# A nanobody against a Flavobacterium lipocalin-like protein

A surface rich in serine, glycine and aspartate offers little nonpolar area to bury, and its polar groups are already well served by water. A binder must repay the cost of displacing that water. This is the problem posed by a site on a lipocalin-like domain-containing protein from an unclassified Flavobacterium. All structures and outcomes here are computed, and none comes from an experiment.

Target sequence: MKKITYFLLALAGCMWAGCSSDDDGNNNNQNADIVGTYRMTAFNSPTAIDYDDDGDSSVNMMTESDCYNNTVMTLNEDGTFTSTYNGVGISSGVSSCASSVNSSGTWTRTGNTIATTTTAGGSGTNSWTWNSSGTTLSRTQANAQYPSINATTGDFEYGTGNVGYTYTLQ

Starting nanobody: QVKLEESGGGLVQAGGSLRLSCAASGRISSNYTMGWFRQTPGKERELVAAIRLKDGKIHYADSVKGRFTISRDNAKSTVYLQMNSLKPEDTAVYYCAALSFVSKDNYWGPGTQVTVSS

The predicted pose of the binder on its target:
Amino acid sequence: MKKITYFLLALAGCMWAGCSSDDDGNNNNQNADIVGTYRMTAFNSPTAIDYDDDGDSSVNMMTESDCYNNTVMTLNEDGTFTSTYNGVGISSGVSSCASSVNSSGTWTRTGNTIATTTTAGGSGTNSWTWNSSGTTLSRTQANAQYPSINATTGDFEYGTGNVGYTYTLQ
Amino acid sequence: QVKLEESGGGLVQAGGSLRLSCAASGRISSNYTMGWFRQTPGKERELVAAIRLKDGKIHYADSVKGRFTISRDNAKSTVYLQMNSLKPEDTAVYYCAALSFVSKDNYWGPGTQVTVSS
Repeated sequence: MKKITYFLLALAGCMWAGCSSDDDGNNNNQNADIVGTYRMTAFNSPTAIDYDDDGDSSVNMMTESDCYNNTVMTLNEDGTFTSTYNGVGISSGVSSCASSVNSSGTWTRTGNTIATTTTAGGSGTNSWTWNSSGTTLSRTQANAQYPSINATTGDFEYGTGNVGYTYTLQ
Repeated sequence: QVKLEESGGGLVQAGGSLRLSCAASGRISSNYTMGWFRQTPGKERELVAAIRLKDGKIHYADSVKGRFTISRDNAKSTVYLQMNSLKPEDTAVYYCAALSFVSKDNYWGPGTQVTVSS
């Protein structure tokens, strides 16, 4: 999509009284509250996990590992989005920070429900709830994999369950 | 900053043995797993052996079980890989790594070549 900088300068040009057929003021206010870059601030597992073995357990894995830091999603005015996901990976019983996963696609809004449809770097549609008081997007994913510890063996392994994501507008 | 340095690689006949060493330049937190990965040209790195520092739990790739033994020297922050009954398919660059599941700071050595001739 074109240079946004030019449109910001051109918006001043539509402030004159002669722009009676200009539609800029009619449509742009409905999504201005949600457009921008969000950072993930919570990744909640189905049960509290002491993943870093500090004696405190948390449902929020972001307090257990820095691997999730700088996970972001950007909603653009043109109805596109981009996303970078960072997290923990488990391979062959070894756990470490996984490589970033980049994806992109489109989004739509109905009231406080935002749907993101991934078209590159993944697929599928996710439904998010907008909360204006915290400026957050949140969702729950059923039957998702999450990093866990086998209670019997002590091995790192993926658990399966309902996980929650909270992204906060920057 | 921790640096890892491998030693002990080289050329060996099939059926022979080598011992790799990995020395760390400083303390490595117990939240790390240390181990050995190997890579042949055109392929992804694969785990060979790892030891979790917190509890000493050890993991081997199926292809090396019973032939390779990982160990550590707690006093020197050193990890070893004893490689016995070597096969030509064990030929690779072997990398020492220290990988964290709570921190983004992962450490890798520059690698040491192991070549097993028939």

Numbering runs sequentially along each chain, without an antibody scheme. Initially, the binder's T33 (CDR1) and L47 (framework) rest against target V94. CDR2 reaches target D53, S92 and the stretch from T153 to F156, while CDR3 lies among target S65, D66, C67 and C97. This design is the first lead.

## D55->N

With D55->N in CDR2, the prediction is essentially unchanged. Neither side chain touches the target steadily, so removing the charge probably matters little. The starting design remains the current lead.

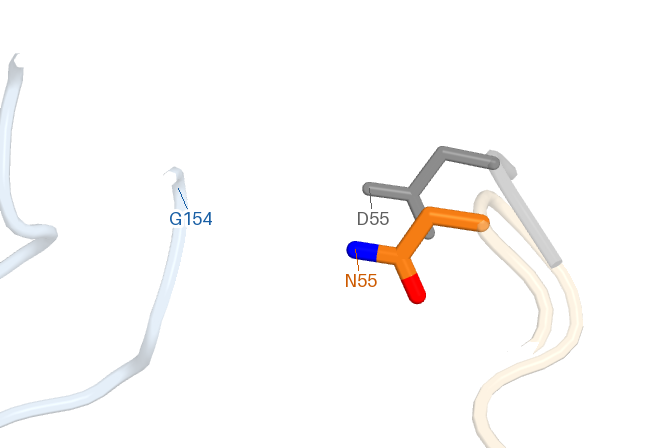
D55->N near target G154, with the old side chain gray, the new one orange and target residues blue. Throughout, dashed lines are the polar contacts of just the one model drawn; only those that persist from model to model count as bonds in the text.

## K104->L

K104->L in CDR3 leaves the modelled interaction about level, and is not kept. Lysine lies against target C67 and C97 and hydrogen-bonds to the backbone of target N69. Leucine gives up that bond and packs on target D66 and C67, suggesting that nonpolar contact can suffice here.

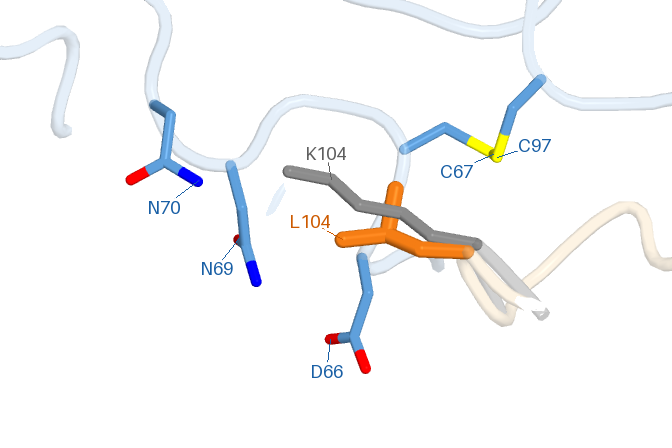
K104->L with target D66, C67, N69, N70 and C97.

## S100->I/N106->Y

The CDR3 variant S100->I/N106->Y comes out far behind in the prediction. Both original residues only graze target S96 and C97. Larger replacements may crowd the loop, but no reliable pose emerges to show this.

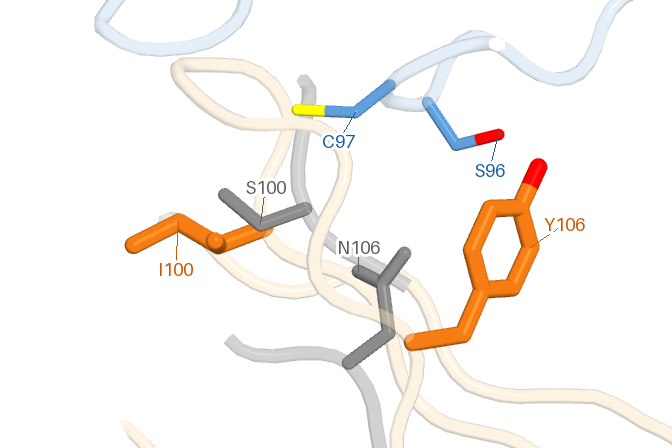
S100->I/N106->Y laid onto the earlier pose, beside target S96 and C97.

## A50->R/V102->S

With A50->R in CDR2 and V102->S in CDR3, the modelled interaction gets much weaker. Alanine just brushes target V94, while valine packs on target D52 and pairs backbones with target D66. A bulky charge at the first position or lost nonpolar surface at the second could be responsible; the pose is too uncertain to say.

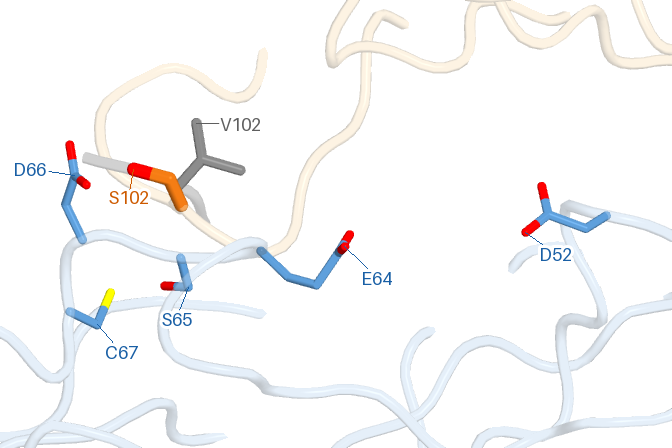
V102->S with target D52 and E64 to C67.

## H59->N/N106->E

H59->N/N106->E comes out far ahead in the prediction and becomes the current lead. In CDR2, N59 keeps histidine's hydrogen bond to the backbone of target S92, adds one to target D155, and settles against target G93 and V94. Its amide plausibly suits these neighboring acceptors. E106 makes no lasting contact, though the two effects cannot be separated. The backbone bond to target S65 also passes from binder F101 to V102.

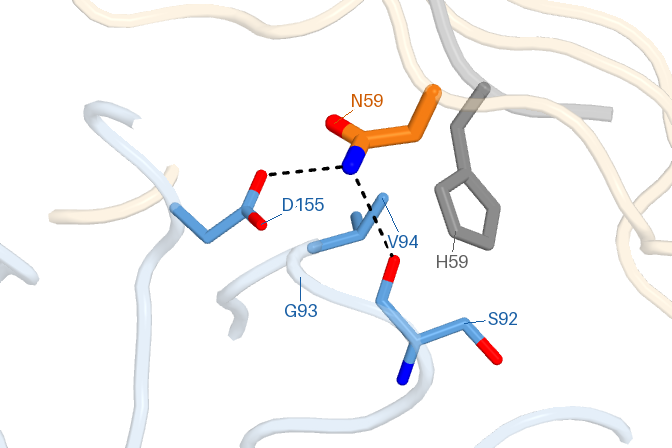
H59->N with target S92, G93, V94 and D155.

## F101->L/S103->R

The modelled interaction weakens sharply with F101->L/S103->R in CDR3. Phenylalanine touches target S95 and F156, whereas leucine reaches only F156. Arginine, like serine, merely skims target D66, C67 and C97, and binder V102 loses its bond to target S65. Poorer packing or an uncompensated charge may contribute.

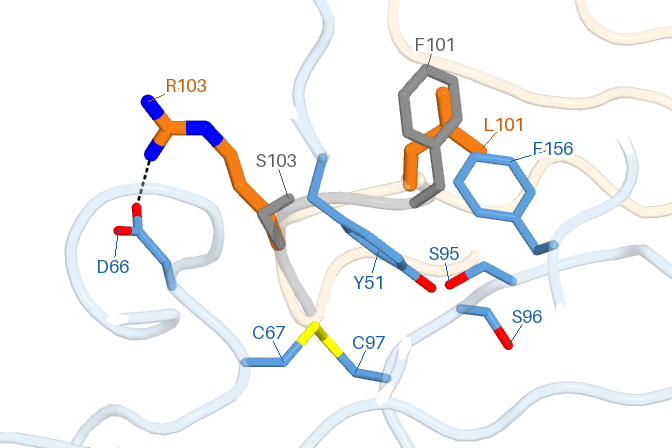
F101->L/S103->R with target Y51, D66, C67, S95 to C97 and F156.

## F101->N

F101->N makes the modelled interaction stronger and joins the current lead. Asparagine retains the contacts with target S95 and F156, packs on target Y51 and hydrogen-bonds to its backbone. The bond to target S65 returns to position 101, and binder S100 pairs backbones with target C97. A compact amide seems to serve better than an aromatic ring, perhaps by letting the loop seat closer.

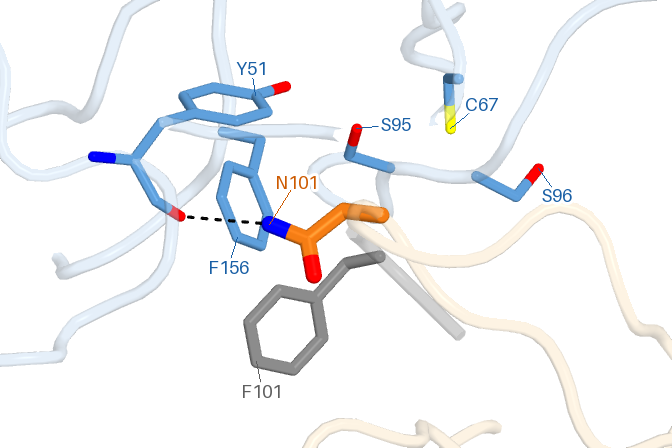
F101->N with target Y51, C67, S95, S96 and F156.

## S100->R/E106->S

S100->R/E106->S falls behind in the prediction. Neither new residue holds a steady contact, and the backbone pairing with target C97 disappears. The pose shifts, bringing binder L47 onto target S91 and S92 while binder R52 and K54 lose hydrogen bonds. Arginine may be too large, although both changes could contribute.

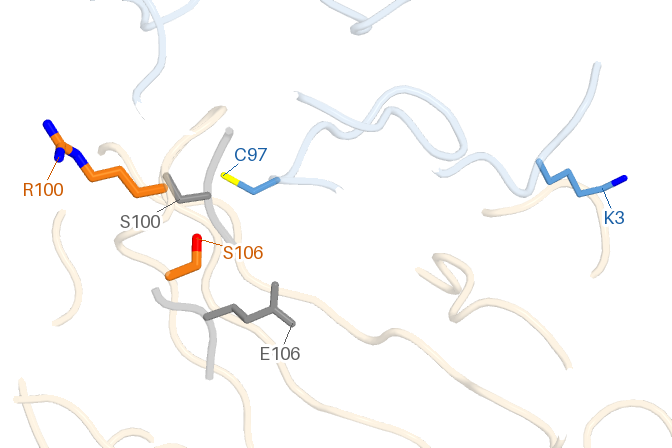
S100->R/E106->S with target K3 and C97.

## R52->L/V102->A

With R52->L in CDR2 and V102->A, the modelled interaction gets weaker. Leucine loses arginine's hydrogen bond to the backbone of target G154 and its packing on target F156. Alanine keeps the backbone pairing with target D66 but no longer reaches target D52 or S65. Binder N59 also loses its hydrogen bonds, so the cost may be spread across both loops.

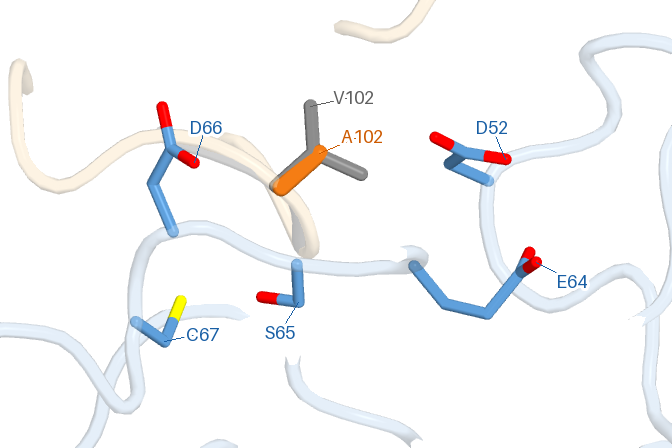
V102->A with target D52 and E64 to C67.

## R52->G/V102->I

R52->G/V102->I comes out behind in the prediction. Isoleucine preserves valine's contacts, but glycine offers nothing to target G154 or F156. Binder N101 also slips away from F156.

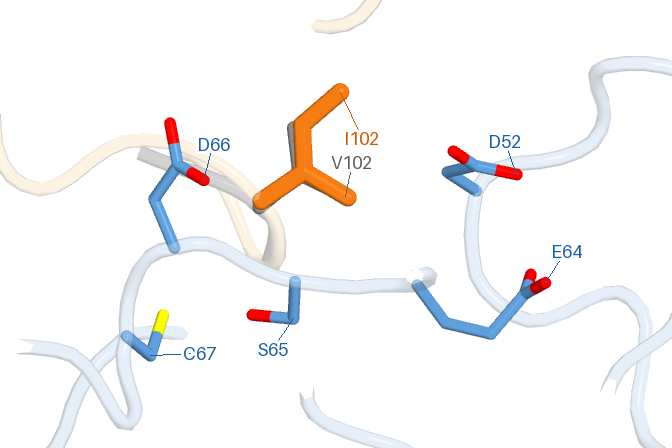
V102->I, from the paired variant, with target D52 and E64 to C67.

## V102->I

Alone, V102->I leaves the prediction about even and is not adopted. Both side chains pack on target D52 and S65, with the backbone bonded to target D66. Since the extra carbon is tolerated, the previous loss most likely stems from removing binder R52.

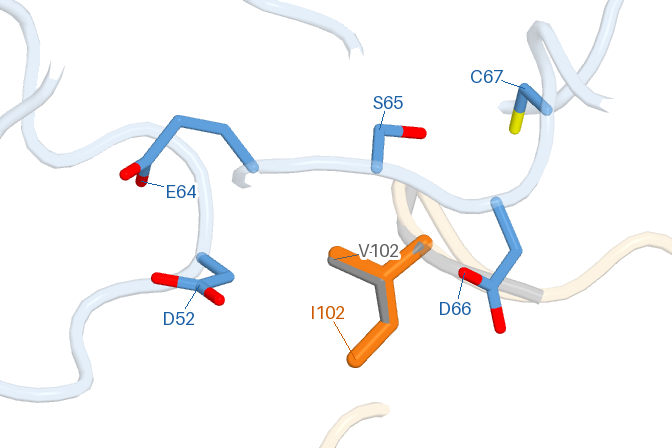
V102->I with target D52 and E64 to C67.

## N59->Y/S100->T

N59->Y/S100->T strengthens the modelled interaction, giving a new current lead. Tyrosine gives up the bonds to target S92 and D155 and lies against target G93, where the absence of a side chain can accommodate a ring. Threonine maintains the backbone pairing with target C97. Binder N101 trades its bond to target Y51 for one to S95 and gains contact with target V88, while binder T33 packs on target V94. The gain may reflect this wider reseating, and neither change can be credited alone.

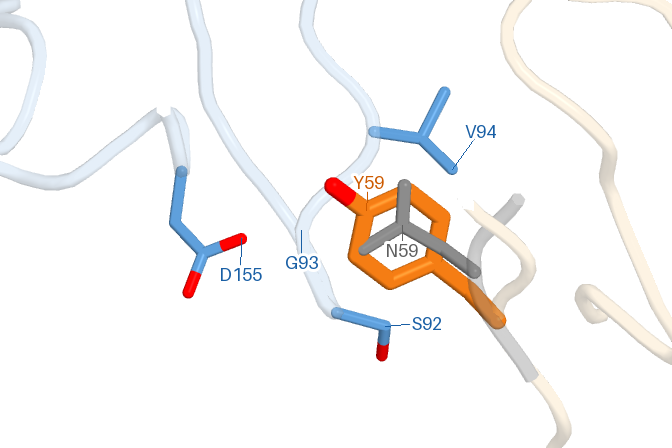
N59->Y with target S92, G93, V94 and D155.

## V102->T

V102->T drops far behind in the prediction. Threonine keeps the backbone pairing with target D66 and even packs on target D52. However, binder R52 leaves target F156, and binder N101 reverts to target Y51 at the expense of V88 and S95. Replacing a methyl with a hydroxyl may carry a desolvation cost, but the contacts do not fully explain so large a loss.

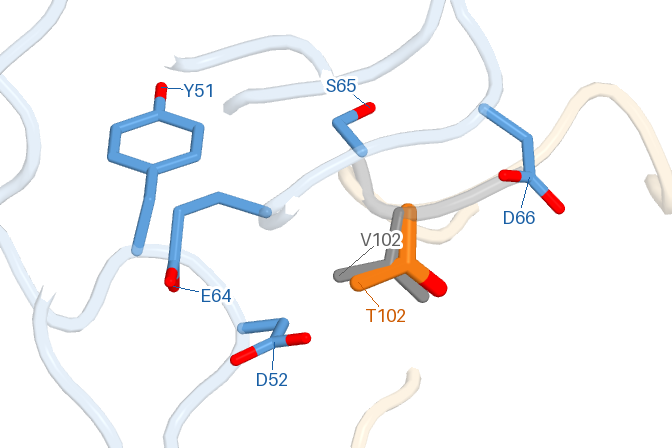
V102->T with target Y51, D52 and E64 to D66.

## V102->T/S103->V

The modelled interaction is much weaker with V102->T/S103->V. In the current lead, V102 pairs with target D66 and S103 lightly touches the same region; the variant has no dependable pose. Threonine alone is already costly, and valine at 103 does not rescue it.

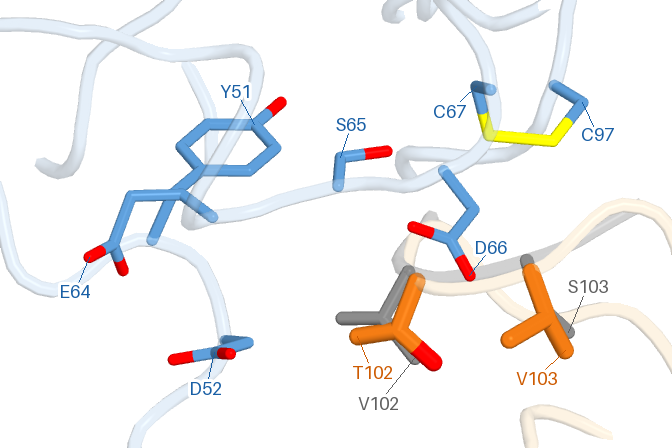
V102->T/S103->V with target Y51, D52, E64 to C67 and C97.

## Y59->T/V102->Y

Y59->T/V102->Y lands far behind in the prediction. It removes the ring lying on target G93 and introduces one beside the backbone pairing with target D66. Crowding there is plausible, but the uncertain pose leaves the cause open.

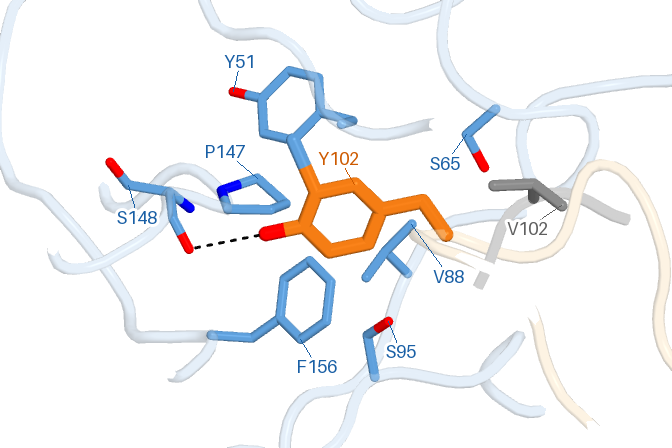
V102->Y with target Y51, S65, V88, S95, P147, S148 and F156.

## Y59->R

Y59->R ties roughly with the current lead in the prediction and is not kept. Arginine retains contact with target G93, hydrogen-bonds to the backbone of target S92 and forms a salt bridge with target D155. These polar contacts may only repay the cost of desolvating and ordering a flexible, charged side chain.

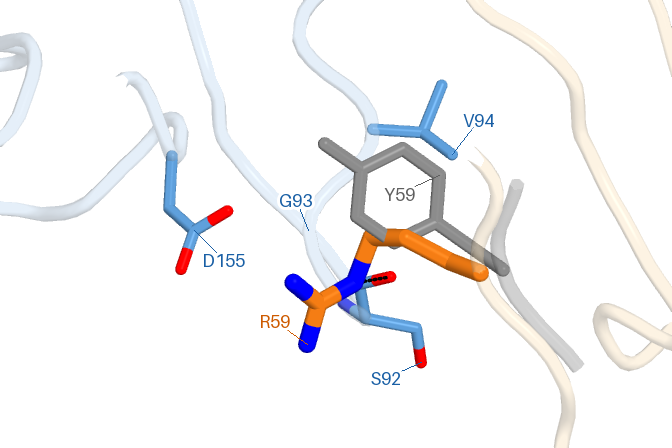
Y59->R with target S92, G93, V94 and D155.

## The resulting design

The best design carries H59->Y/S100->T/F101->N/N106->E. It comes out far ahead of the start in the prediction, with a confidently modelled interface.

Final nanobody: QVKLEESGGGLVQAGGSLRLSCAASGRISSNYTMGWFRQTPGKERELVAAIRLKDGKIYYADSVKGRFTISRDNAKSTVYLQMNSLKPEDTAVYYCAALTNVSKDEYWGPGTQVTVSS

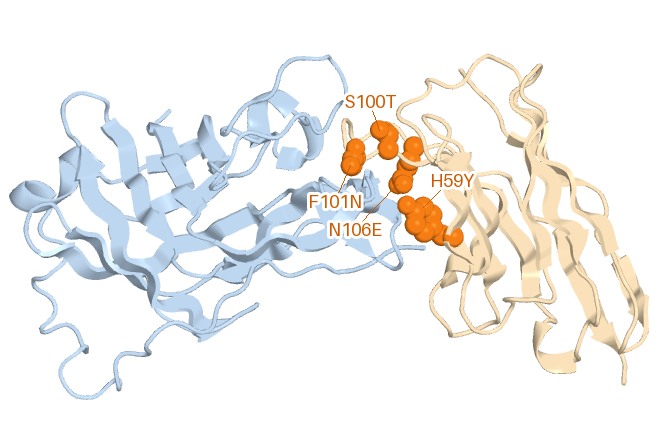
The final complex, with the target pale blue, the binder pale orange and changed side chains as orange spheres.

## What the target asks of a binder

The predictions favor a CDR3 that bonds through its backbone, with binder positions 100, 101 and 102 meeting target C97, S65 and D66. They prefer small serine or threonine at 100, asparagine at 101, and valine or isoleucine at 102. Lysine and leucine both serve at 104.

In CDR2, they favor keeping R52 against target G154 and F156, with tyrosine or arginine at 59 over target G93. Binder K57 pairs with target D155, and T33 and L47 cover target V94, though these three positions remain untested.

The clearest things to avoid are threonine at 102 and removal of the arginine at 52. Bulky residues at 50, 100 and 103, and serine, alanine or tyrosine at 102, also accompany weaker predictions, but only in variants carrying a second change.